A histidine sits in a loop of this target, a Peptidase S1 from Gammaproteobacteria, offering a ring that can both pack against a partner and hydrogen-bond to it. The surrounding site mixes aromatic, aliphatic and acidic side chains, and the binder is a nanobody of 112 residues. Every structure and binding effect described here is a computational prediction, with no measurement behind it.

Target: MSLETRTFTLAALVSSGLLLGTGGAALAAKGGDASQQPNWMGTPLYETVELTSGFDDDPYTVDLDAGGDGSVDESLAPGCAGNINLEKPDVDLNYESGDYPLFITVNSSADTTLVVYGPEGRWYCNDDFGSSDPMVVFHNPQSGNYNIWVGVYEGSSNPDATLTFTEINPM

Starting nanobody: EVQLVESGGGLVQAGGSLRLSCVASGITISEKYMAWYRQPPGNERDWVATIFRDNTEYADSVKGRFTVSRDNAKNTLYLQMNSLEPEDTATYYCWDDENRIWGQGTLVTVSS

This is the structural model for those sequences.
């Protein structure tokens, strides 16, 4: 198979149904028409994080200002809501998976939302695990590129927020 | 010391049911993120089901057939497995995320 032609990319492609795409970025396997979706191919606003499962600096945090001028809703995926930057992610994560789940959470005094585009080309939004702070859990995470947005439920403010990557139950 | 001990595995015919138990000691499991994983022979370990507080989640392959629950008084996590299929054959492990502890595993074999 032509996996070797994809090595020019971020090698983060873990997607069923890989097709005739040529050696584009690792994001080519995510596919799909992004014209009405947040632009996951945009250069992240704050950071590209590199983590390998079992990382010593757990939790890994990124301080940012939440929000943006665009909006999402549940047409994207269950739980999706709020205002984000539709042109670029806030943070990208290049993750090499292992035996642990991956938790992505946001802490803020404001009412924030979380939107994640996984390496397999699926959208994930707030899991309501009995907390007002949003969280997305990957129980069996794939290695690859994750695109993350931290939004706000309403208004045009850009409140301070902390995005956290962890493999330890954040409780 | 934290220990997780699975039990309840065995040989069962396709279509049958089993209930797995995971007894925890050294940690109280109420409210905690606890999960079941399984490792089919010769394959990687796969996630099966999670319970966290009162919320449960399931892998697509087991949704509607398996139920995770816990009994806080017995400090025990359960996996009720119904409508078993040969593809469910695996060693099943209980997972305590907080302490990063796996149990020893219990083997489930589903014969056709």
């Amino acid at each position: 198979m032509s996996l070797e032609t994809r090595t020019f990319t971020l090698a983060a492609l873990v997607s069923s149904g890989l097709l005739l795409g040529t050696g584009g970025a690792a994001l080519a396997a995510k596919g799909g028409d992004a014209s009405q979706q947040p632009n996951w191919m945009g250069t992240p606003l704050y950071e590209t994080v590199e983590l390998t499962s079992g990382f010593d600096d757990d939790p890994y945090t990124v301080d940012l200002d939440a929000g943006g001028d665009g909006s999402v809703d549940e047409s994207l995926a269950p739980g999706c809501a709020g205002n984000i930057n539709l042109e670029k992610p806030d943070v990208d994560l290049n993750y090499e998976s292992g035996d642990y789940p991956l938790f992505i959470t946001v802490n803020s005094s404001a009412d924030t939302t979380l939107v994640v585009y996984g390496p397999e080309g699926r959208w994930y939004c707030n899991d309501d695990f009995g907390s007002s702070d949003p969280m997305v859990v990957f129980h069996n995470p794939q290695s690859g590129n994750y695109n993350i947005w931290v939004g706000v439920y309403e208004g045009s403010s850009n409140p301070d927020a902390t995005l956290t990557f962890t493999e330890i139950n954040p409780m | 010391e934290v220990q997780l001990v699975e039990s309840g595995g065995g040989l069962v015919q396709a279509g049958g049911s089993l209930r797995l138990s995971c007894v925890a000691s050294g940690i109280t499991i109420s409210e905690k993120y606890m999960a079941w994983y399984r490792q089919p022979p010769g394959n990687e370990r796969d996630w099966v089901a999670t319970i966290f507080r009162d919320n449960t989640e399931y892998a697509d392959s087991v949704k509607g057939r398996f139920t995770v629950s816990r009994d806080n008084a017995k400090n025990t996590l359960y996996l009720q497995m119904n409508s078993l299929e040969p593809e469910d054959t695996a060693t099943y492990y209980c997972w305590d995320d907080e302490n990063r502890i796996w149990g020893q595993g219990t083997l489930v074999t589903v014969s056709s």

Numbering runs sequentially along each chain and follows no antibody scheme. At the start, the binder's Tyr33, Tyr37, Trp47, Thr50 and Glu57 surround that histidine, His139. CDR2 also reaches the target's Phe129 and Met171, while CDR3 lies along its Tyr100, Pro101 and the loop from Glu167 to Asn169. Each substitution is made in the binder, on the best design so far.

## Arg100 to Tyr

Checked in silico, Arg100 to Tyr looks like a downgrade. This CDR3 arginine forms salt bridges with the target's Asp58 and Glu167 and packs against its Tyr100 and Ile168. Tyrosine has no charge to offer the acids, a plausible cost, though the mutant cannot be placed reliably on the target.

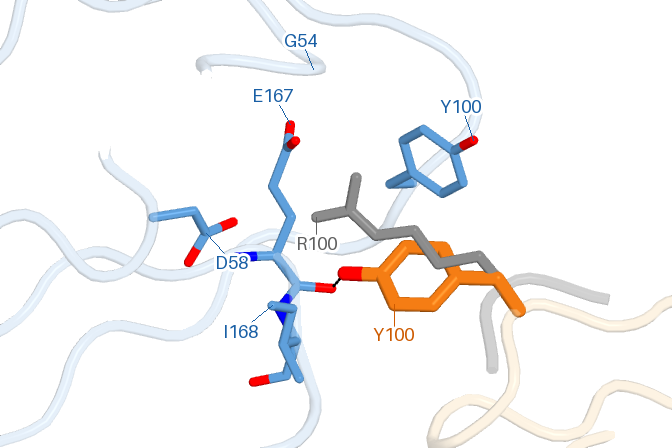
Arg100 to Tyr, with the old side chain gray, the new one orange, and target residues including Asp58, Tyr100 and Glu167 blue. Dashes in these pictures mark polar contacts in a single prediction; the description keeps to bonds found in a majority of the models.

## Glu98 to Met

The predicted effect of Glu98 to Met on affinity is detrimental. The CDR3 glutamate only grazes the target's Ile168, and the mutant has no dependable binding geometry, so the contacts leave the loss unexplained.

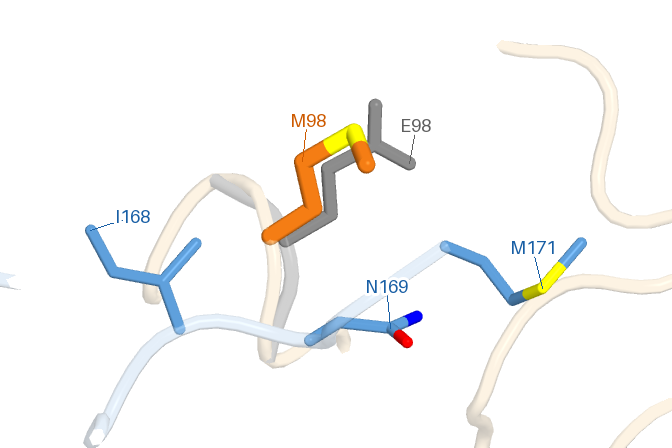
Glu98 to Met, near the target's Ile168, Asn169 and Met171.

## Phe52 to Tyr, Asn55 to Gln

CDR2 is modified through Phe52 to Tyr and Asn55 to Gln, and computed affinity falls. Phe52 rests on the target's Phe129, Met135 and Met171, while Asn55 touches Phe129 and hydrogen-bonds to the Asp128 backbone. An added hydroxyl or a longer amide could disturb this fit, but the mutant's placement is too uncertain to say which.

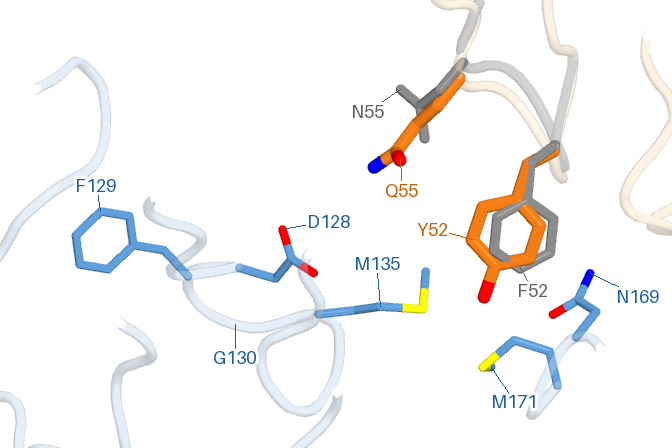
Phe52 to Tyr and Asn55 to Gln, with the target's Asp128, Phe129, Met135 and Met171.

## Arg53 to Tyr, Asp97 to Val

Following Arg53 to Tyr and Asp97 to Val, predicted binding is reduced. Both original residues hydrogen-bond to the target's backbone, Arg53 of CDR2 at Gly130 and Asp97 of CDR3 at Asn169. Valine's side chain cannot form such a bond, although with two substitutions and no trustworthy complex, the cause stays open.

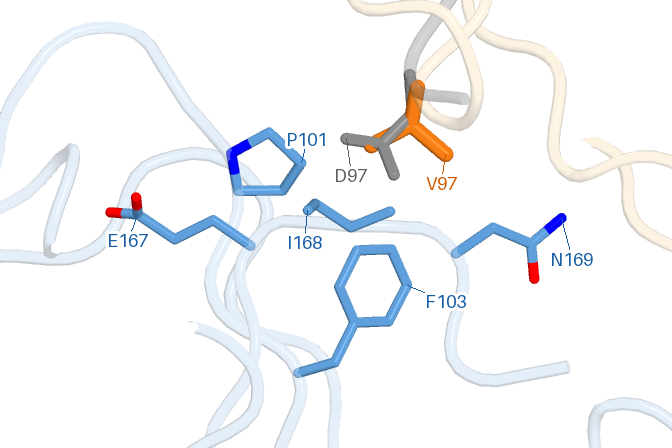
Asp97 to Val, beside the target's Phe103, Ile168 and Asn169.

## Arg53 to Thr

One would expect the Arg53 to Thr mutant to bind about as tightly as the starting design. Threonine gives up the bond to the target's Gly130 and finds no lasting partner, and the binder's Asn55 slips off Phe129. These contacts seem to contribute little, and the starting design is kept.

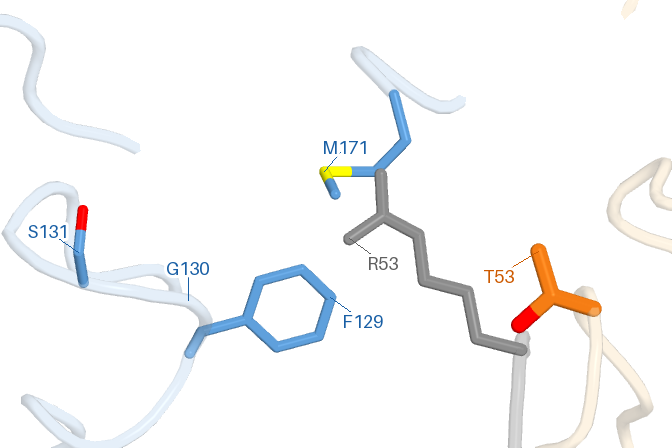
Arg53 to Thr, near the target's Phe129 and Gly130.

## Tyr33 to Phe, Thr50 to Asp

Tyr33 to Phe with Thr50 to Asp reads as a probable loss in predicted affinity. Tyr33, in CDR1, packs on the target's Phe103, His139 and Asn169 and hydrogen-bonds to the histidine, which Thr50 of CDR2 also touches. The pair removes the tyrosine's hydroxyl and adds a charge here; either could matter, and no reliable structure emerges.

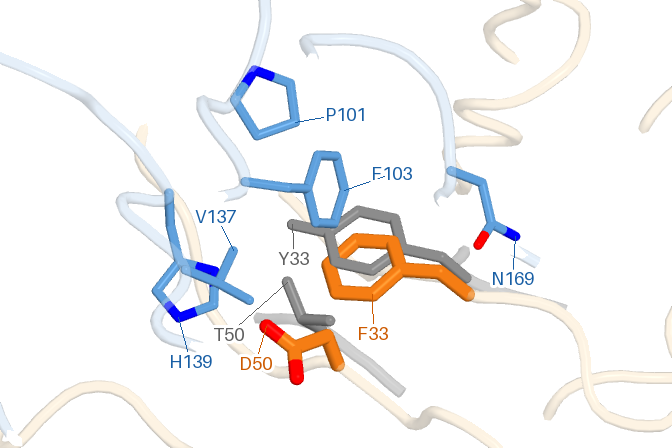
Tyr33 to Phe and Thr50 to Asp, around the target's Phe103, His139 and Asn169.

## Thr50 to Gln, Glu98 to Asp

In silico, Thr50 to Gln with Glu98 to Asp looks like a weaker binder. Glutamine may crowd the target's His139 where the compact threonine fits, but the shortened acid near Ile168 could also be responsible. The modelled complex is again too uncertain to interpret.

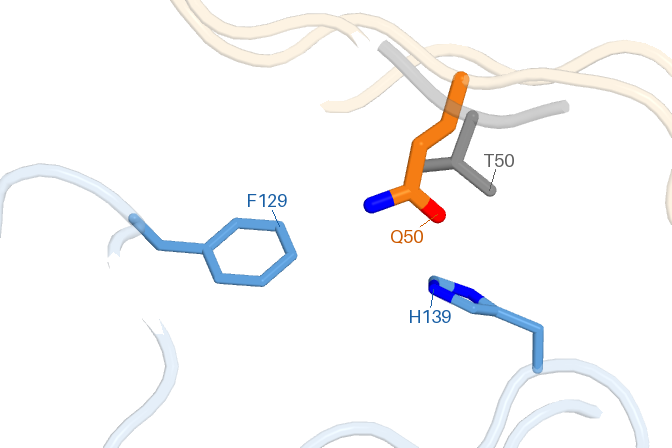
Thr50 to Gln, with the target's Phe129 and His139.

## Trp95 to Tyr

The computed effect of Trp95 to Tyr is strongly beneficial. Both CDR3 rings pack on the target's Tyr100 and Pro101, but the surroundings shift. The binder's Tyr37 now packs against His139, Phe52 against Asn169 and Trp102 against Asp99, while Trp47, Arg53 and Asn55 lose contacts with Asn140, Gly130 and Phe129, respectively. The smaller ring may let the whole face seat better. This mutant becomes the best design so far.

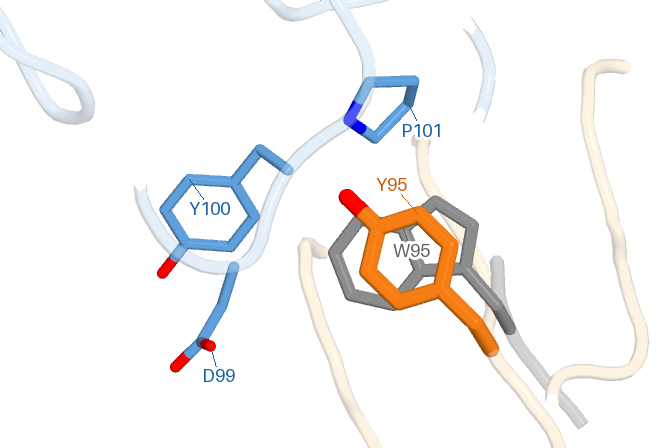
Trp95 to Tyr, against the target's Asp99, Tyr100 and Pro101.

## Asp97 to Leu

With Asp97 to Leu, predicted affinity falls sharply. Aspartate touches the target's Phe103 and hydrogen-bonds to the Asn169 backbone. Leucine packs more widely, on Pro101, Phe103, Ile168 and Pro170, but forfeits that bond, and the binder's Tyr33 and Tyr37 lose packing on Asn169 and His139. Extra nonpolar contact apparently cannot replace a polar partner for the backbone.

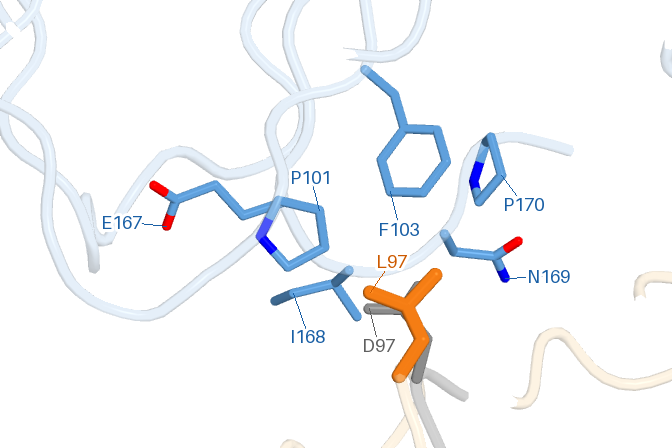
Asp97 to Leu, among the target's Pro101, Phe103, Ile168, Asn169 and Pro170.

## Asp97 to Asn

Following Asp97 to Asn, modelled binding is enhanced. Asparagine keeps the contacts with the target's Phe103 and Asn169 and adds a hydrogen bond to the Glu167 backbone, while the binder's Arg53 trades packing on Met171 for a bond to its backbone. An amide can donate as well as accept, and it brings no negative charge toward Glu167, which may explain the gain. Asn97 is carried forward alongside Tyr95.

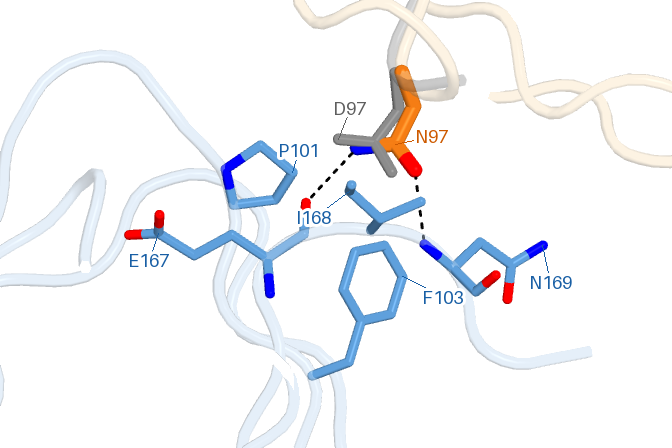
Asp97 to Asn, with the target's Phe103, Glu167 and Asn169.

## Arg100 to Ser

The Arg100 to Ser mutant is expected to bind more weakly than the best design so far. Serine loses the salt bridge to the target's Glu167 and scarcely reaches its Tyr100 and Ile168, and the binder's Asn97 lets go of the Asn169 backbone. Both charge and length are gone, and either could account for the loss.

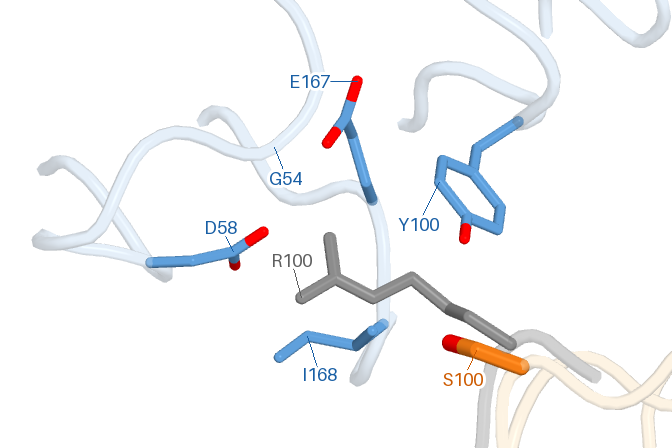
Arg100 to Ser, facing the target's Tyr100, Glu167 and Ile168.

## Tyr33 to Trp, Asn55 to Phe

The computed verdict on Tyr33 to Trp with Asn55 to Phe is a probable gain in affinity. Tryptophan gives up the hydrogen bond to the target's His139 but packs against it, keeps Phe103 and Asn169, and extends to Phe129 and Val137. Phe55 lies on Phe129 and Gly130, where asparagine had no stable contact. Broader cover of this nonpolar patch likely helps, though the credit cannot be divided. Both substitutions are carried forward.

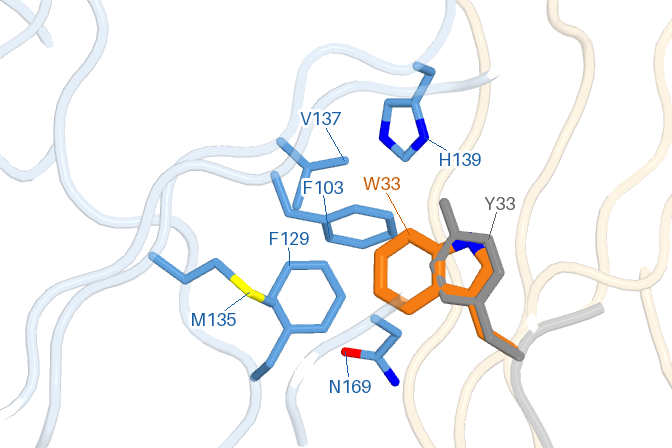
Tyr33 to Trp, with the target's Phe103, Phe129, Val137, His139 and Asn169.

## Phe55 to Ile

Checked in silico, Phe55 to Ile looks like an even trade. Isoleucine keeps the target's Phe129 but not Gly130, and the binder's Glu57 shifts its packing from His139 to Phe129. A ring seems unnecessary here, though Phe55 stays.

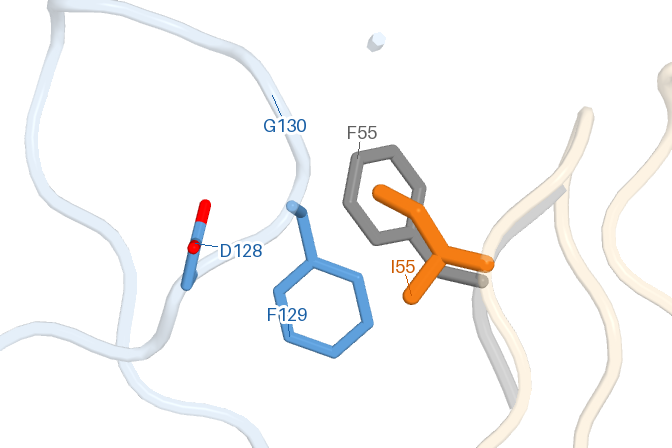
Phe55 to Ile, beside the target's Phe129 and Gly130.

## Phe55 to Leu

No real effect on affinity is expected from Phe55 to Leu. Leucine likewise touches only the target's Phe129, and the binder's Thr50 loses a hydrogen bond to His139 at no evident cost. Position 55 appears indifferent to the shape of its nonpolar side chain, and the design is unchanged.

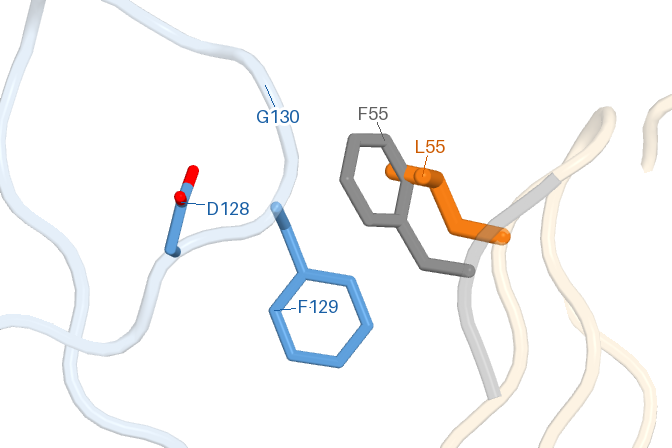
Phe55 to Leu, next to the target's Phe129 and Gly130.

## Phe52 to Leu, Phe55 to Asn

When CDR2 takes Phe52 to Leu and Phe55 to Asn, predicted affinity drops. Leucine only brushes the target's Asn169 and Met171, on which Phe52 packs, and asparagine leaves Phe129 and Gly130. The binder's Thr50 also parts from His139. Thinner packing is a likely cause, but neither substitution can be singled out.

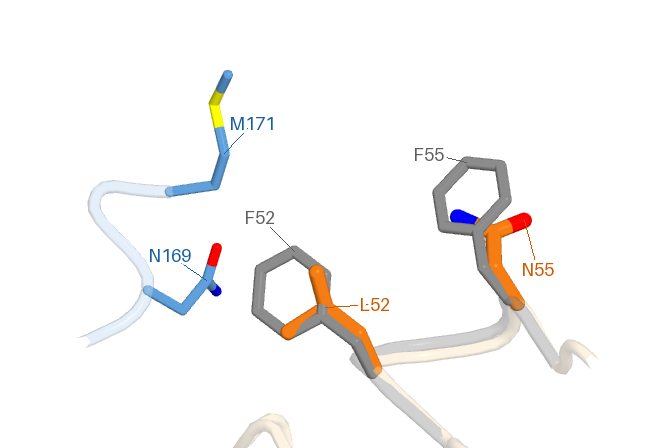
Phe52 to Leu and Phe55 to Asn, with the old binder laid onto the new pose near the target's Asn169 and Met171.

## Arg100 to Phe

Following Arg100 to Phe, computed binding is greatly reduced. The ring still packs on the target's Tyr100 and Ile168, but it now lies against Glu167 with no salt bridge. Since packing survives, the missing positive charge is the likeliest cause, in keeping with the tyrosine and serine mutants.

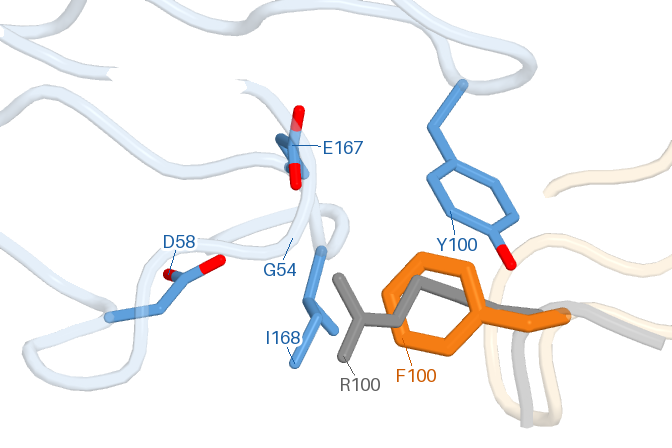
Arg100 to Phe, against the target's Tyr100, Glu167 and Ile168.

## Phe52 to Ile

One would expect the Phe52 to Ile mutant to bind more weakly. Isoleucine touches the target's Phe129 in place of Asn169 and Met171, and the binder's Trp33 and Thr50 both lose contact with His139. The phenyl ring may therefore help position its neighbours as well as make contacts of its own.

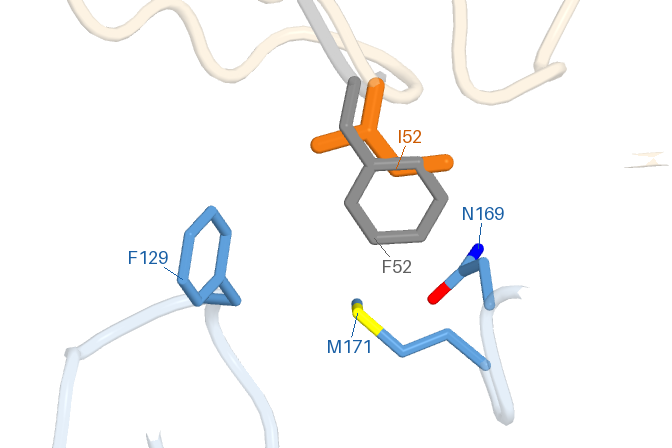
Phe52 to Ile, with the target's Phe129, Asn169 and Met171.

## Phe55 to Ile, Arg100 to Lys

Phe55 to Ile with Arg100 to Lys probably makes no real difference to predicted affinity. Ile55, neutral when tried alone, here has no persistent target contact. Lysine preserves the salt bridge to the target's Glu167 and the packing on its Tyr100 and Ile168, suggesting that either long cation serves. Neither substitution is kept.

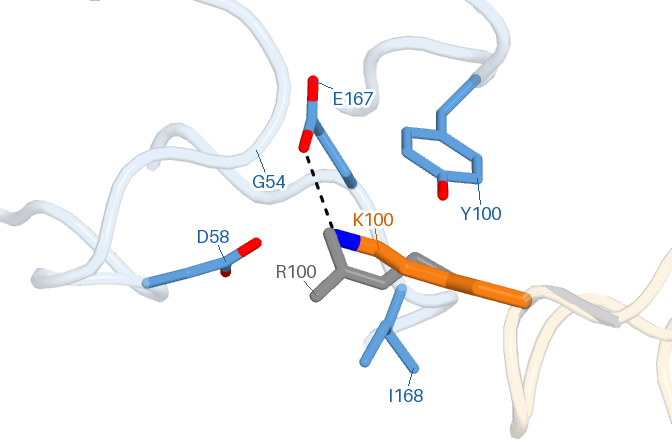
Arg100 to Lys, with the target's Tyr100, Glu167 and Ile168.

## What the target asks of a binder

The best design overall carries Tyr33 to Trp, Asn55 to Phe, Trp95 to Tyr and Asp97 to Asn. It is predicted to bind far better than the starting nanobody, and its interface is modelled with confidence.

Final nanobody: EVQLVESGGGLVQAGGSLRLSCVASGITISEKWMAWYRQPPGNERDWVATIFRDFTEYADSVKGRFTVSRDNAKNTLYLQMNSLEPEDTATYYCYDNENRIWGQGTLVTVSS

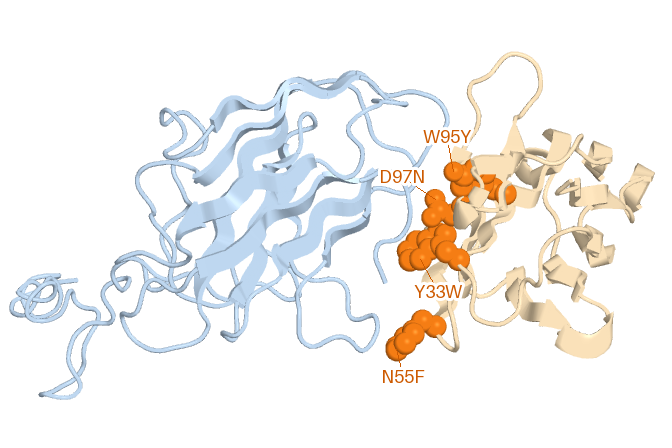
The whole final complex, with the target pale blue, the binder pale orange and the side chains that differ from the start as orange spheres.

In CDR3, the predictions favor tyrosine over tryptophan at 95, against the target's Tyr100 and Pro101. They favor a small neutral amide at 97 to bond with the backbone of Glu167 and Asn169, and arginine or lysine at 100 to pair with the Glu167 side chain.

Around the target's His139 and Phe129, they favor tryptophan at binder position 33 together with a nonpolar residue at 55, where phenylalanine, leucine and isoleucine fare alike. Phe52 is best retained against Asn169 and Met171. The binder's Tyr37, Trp47, Thr50 and Glu57 complete the setting of the histidine, although none was varied alone.

The predictions disfavor an uncharged residue at 100, an aliphatic one at 52 or 97, and methionine at 98. Replacing Thr50 with Asp or Gln also warrants caution, though each was tried only alongside another substitution.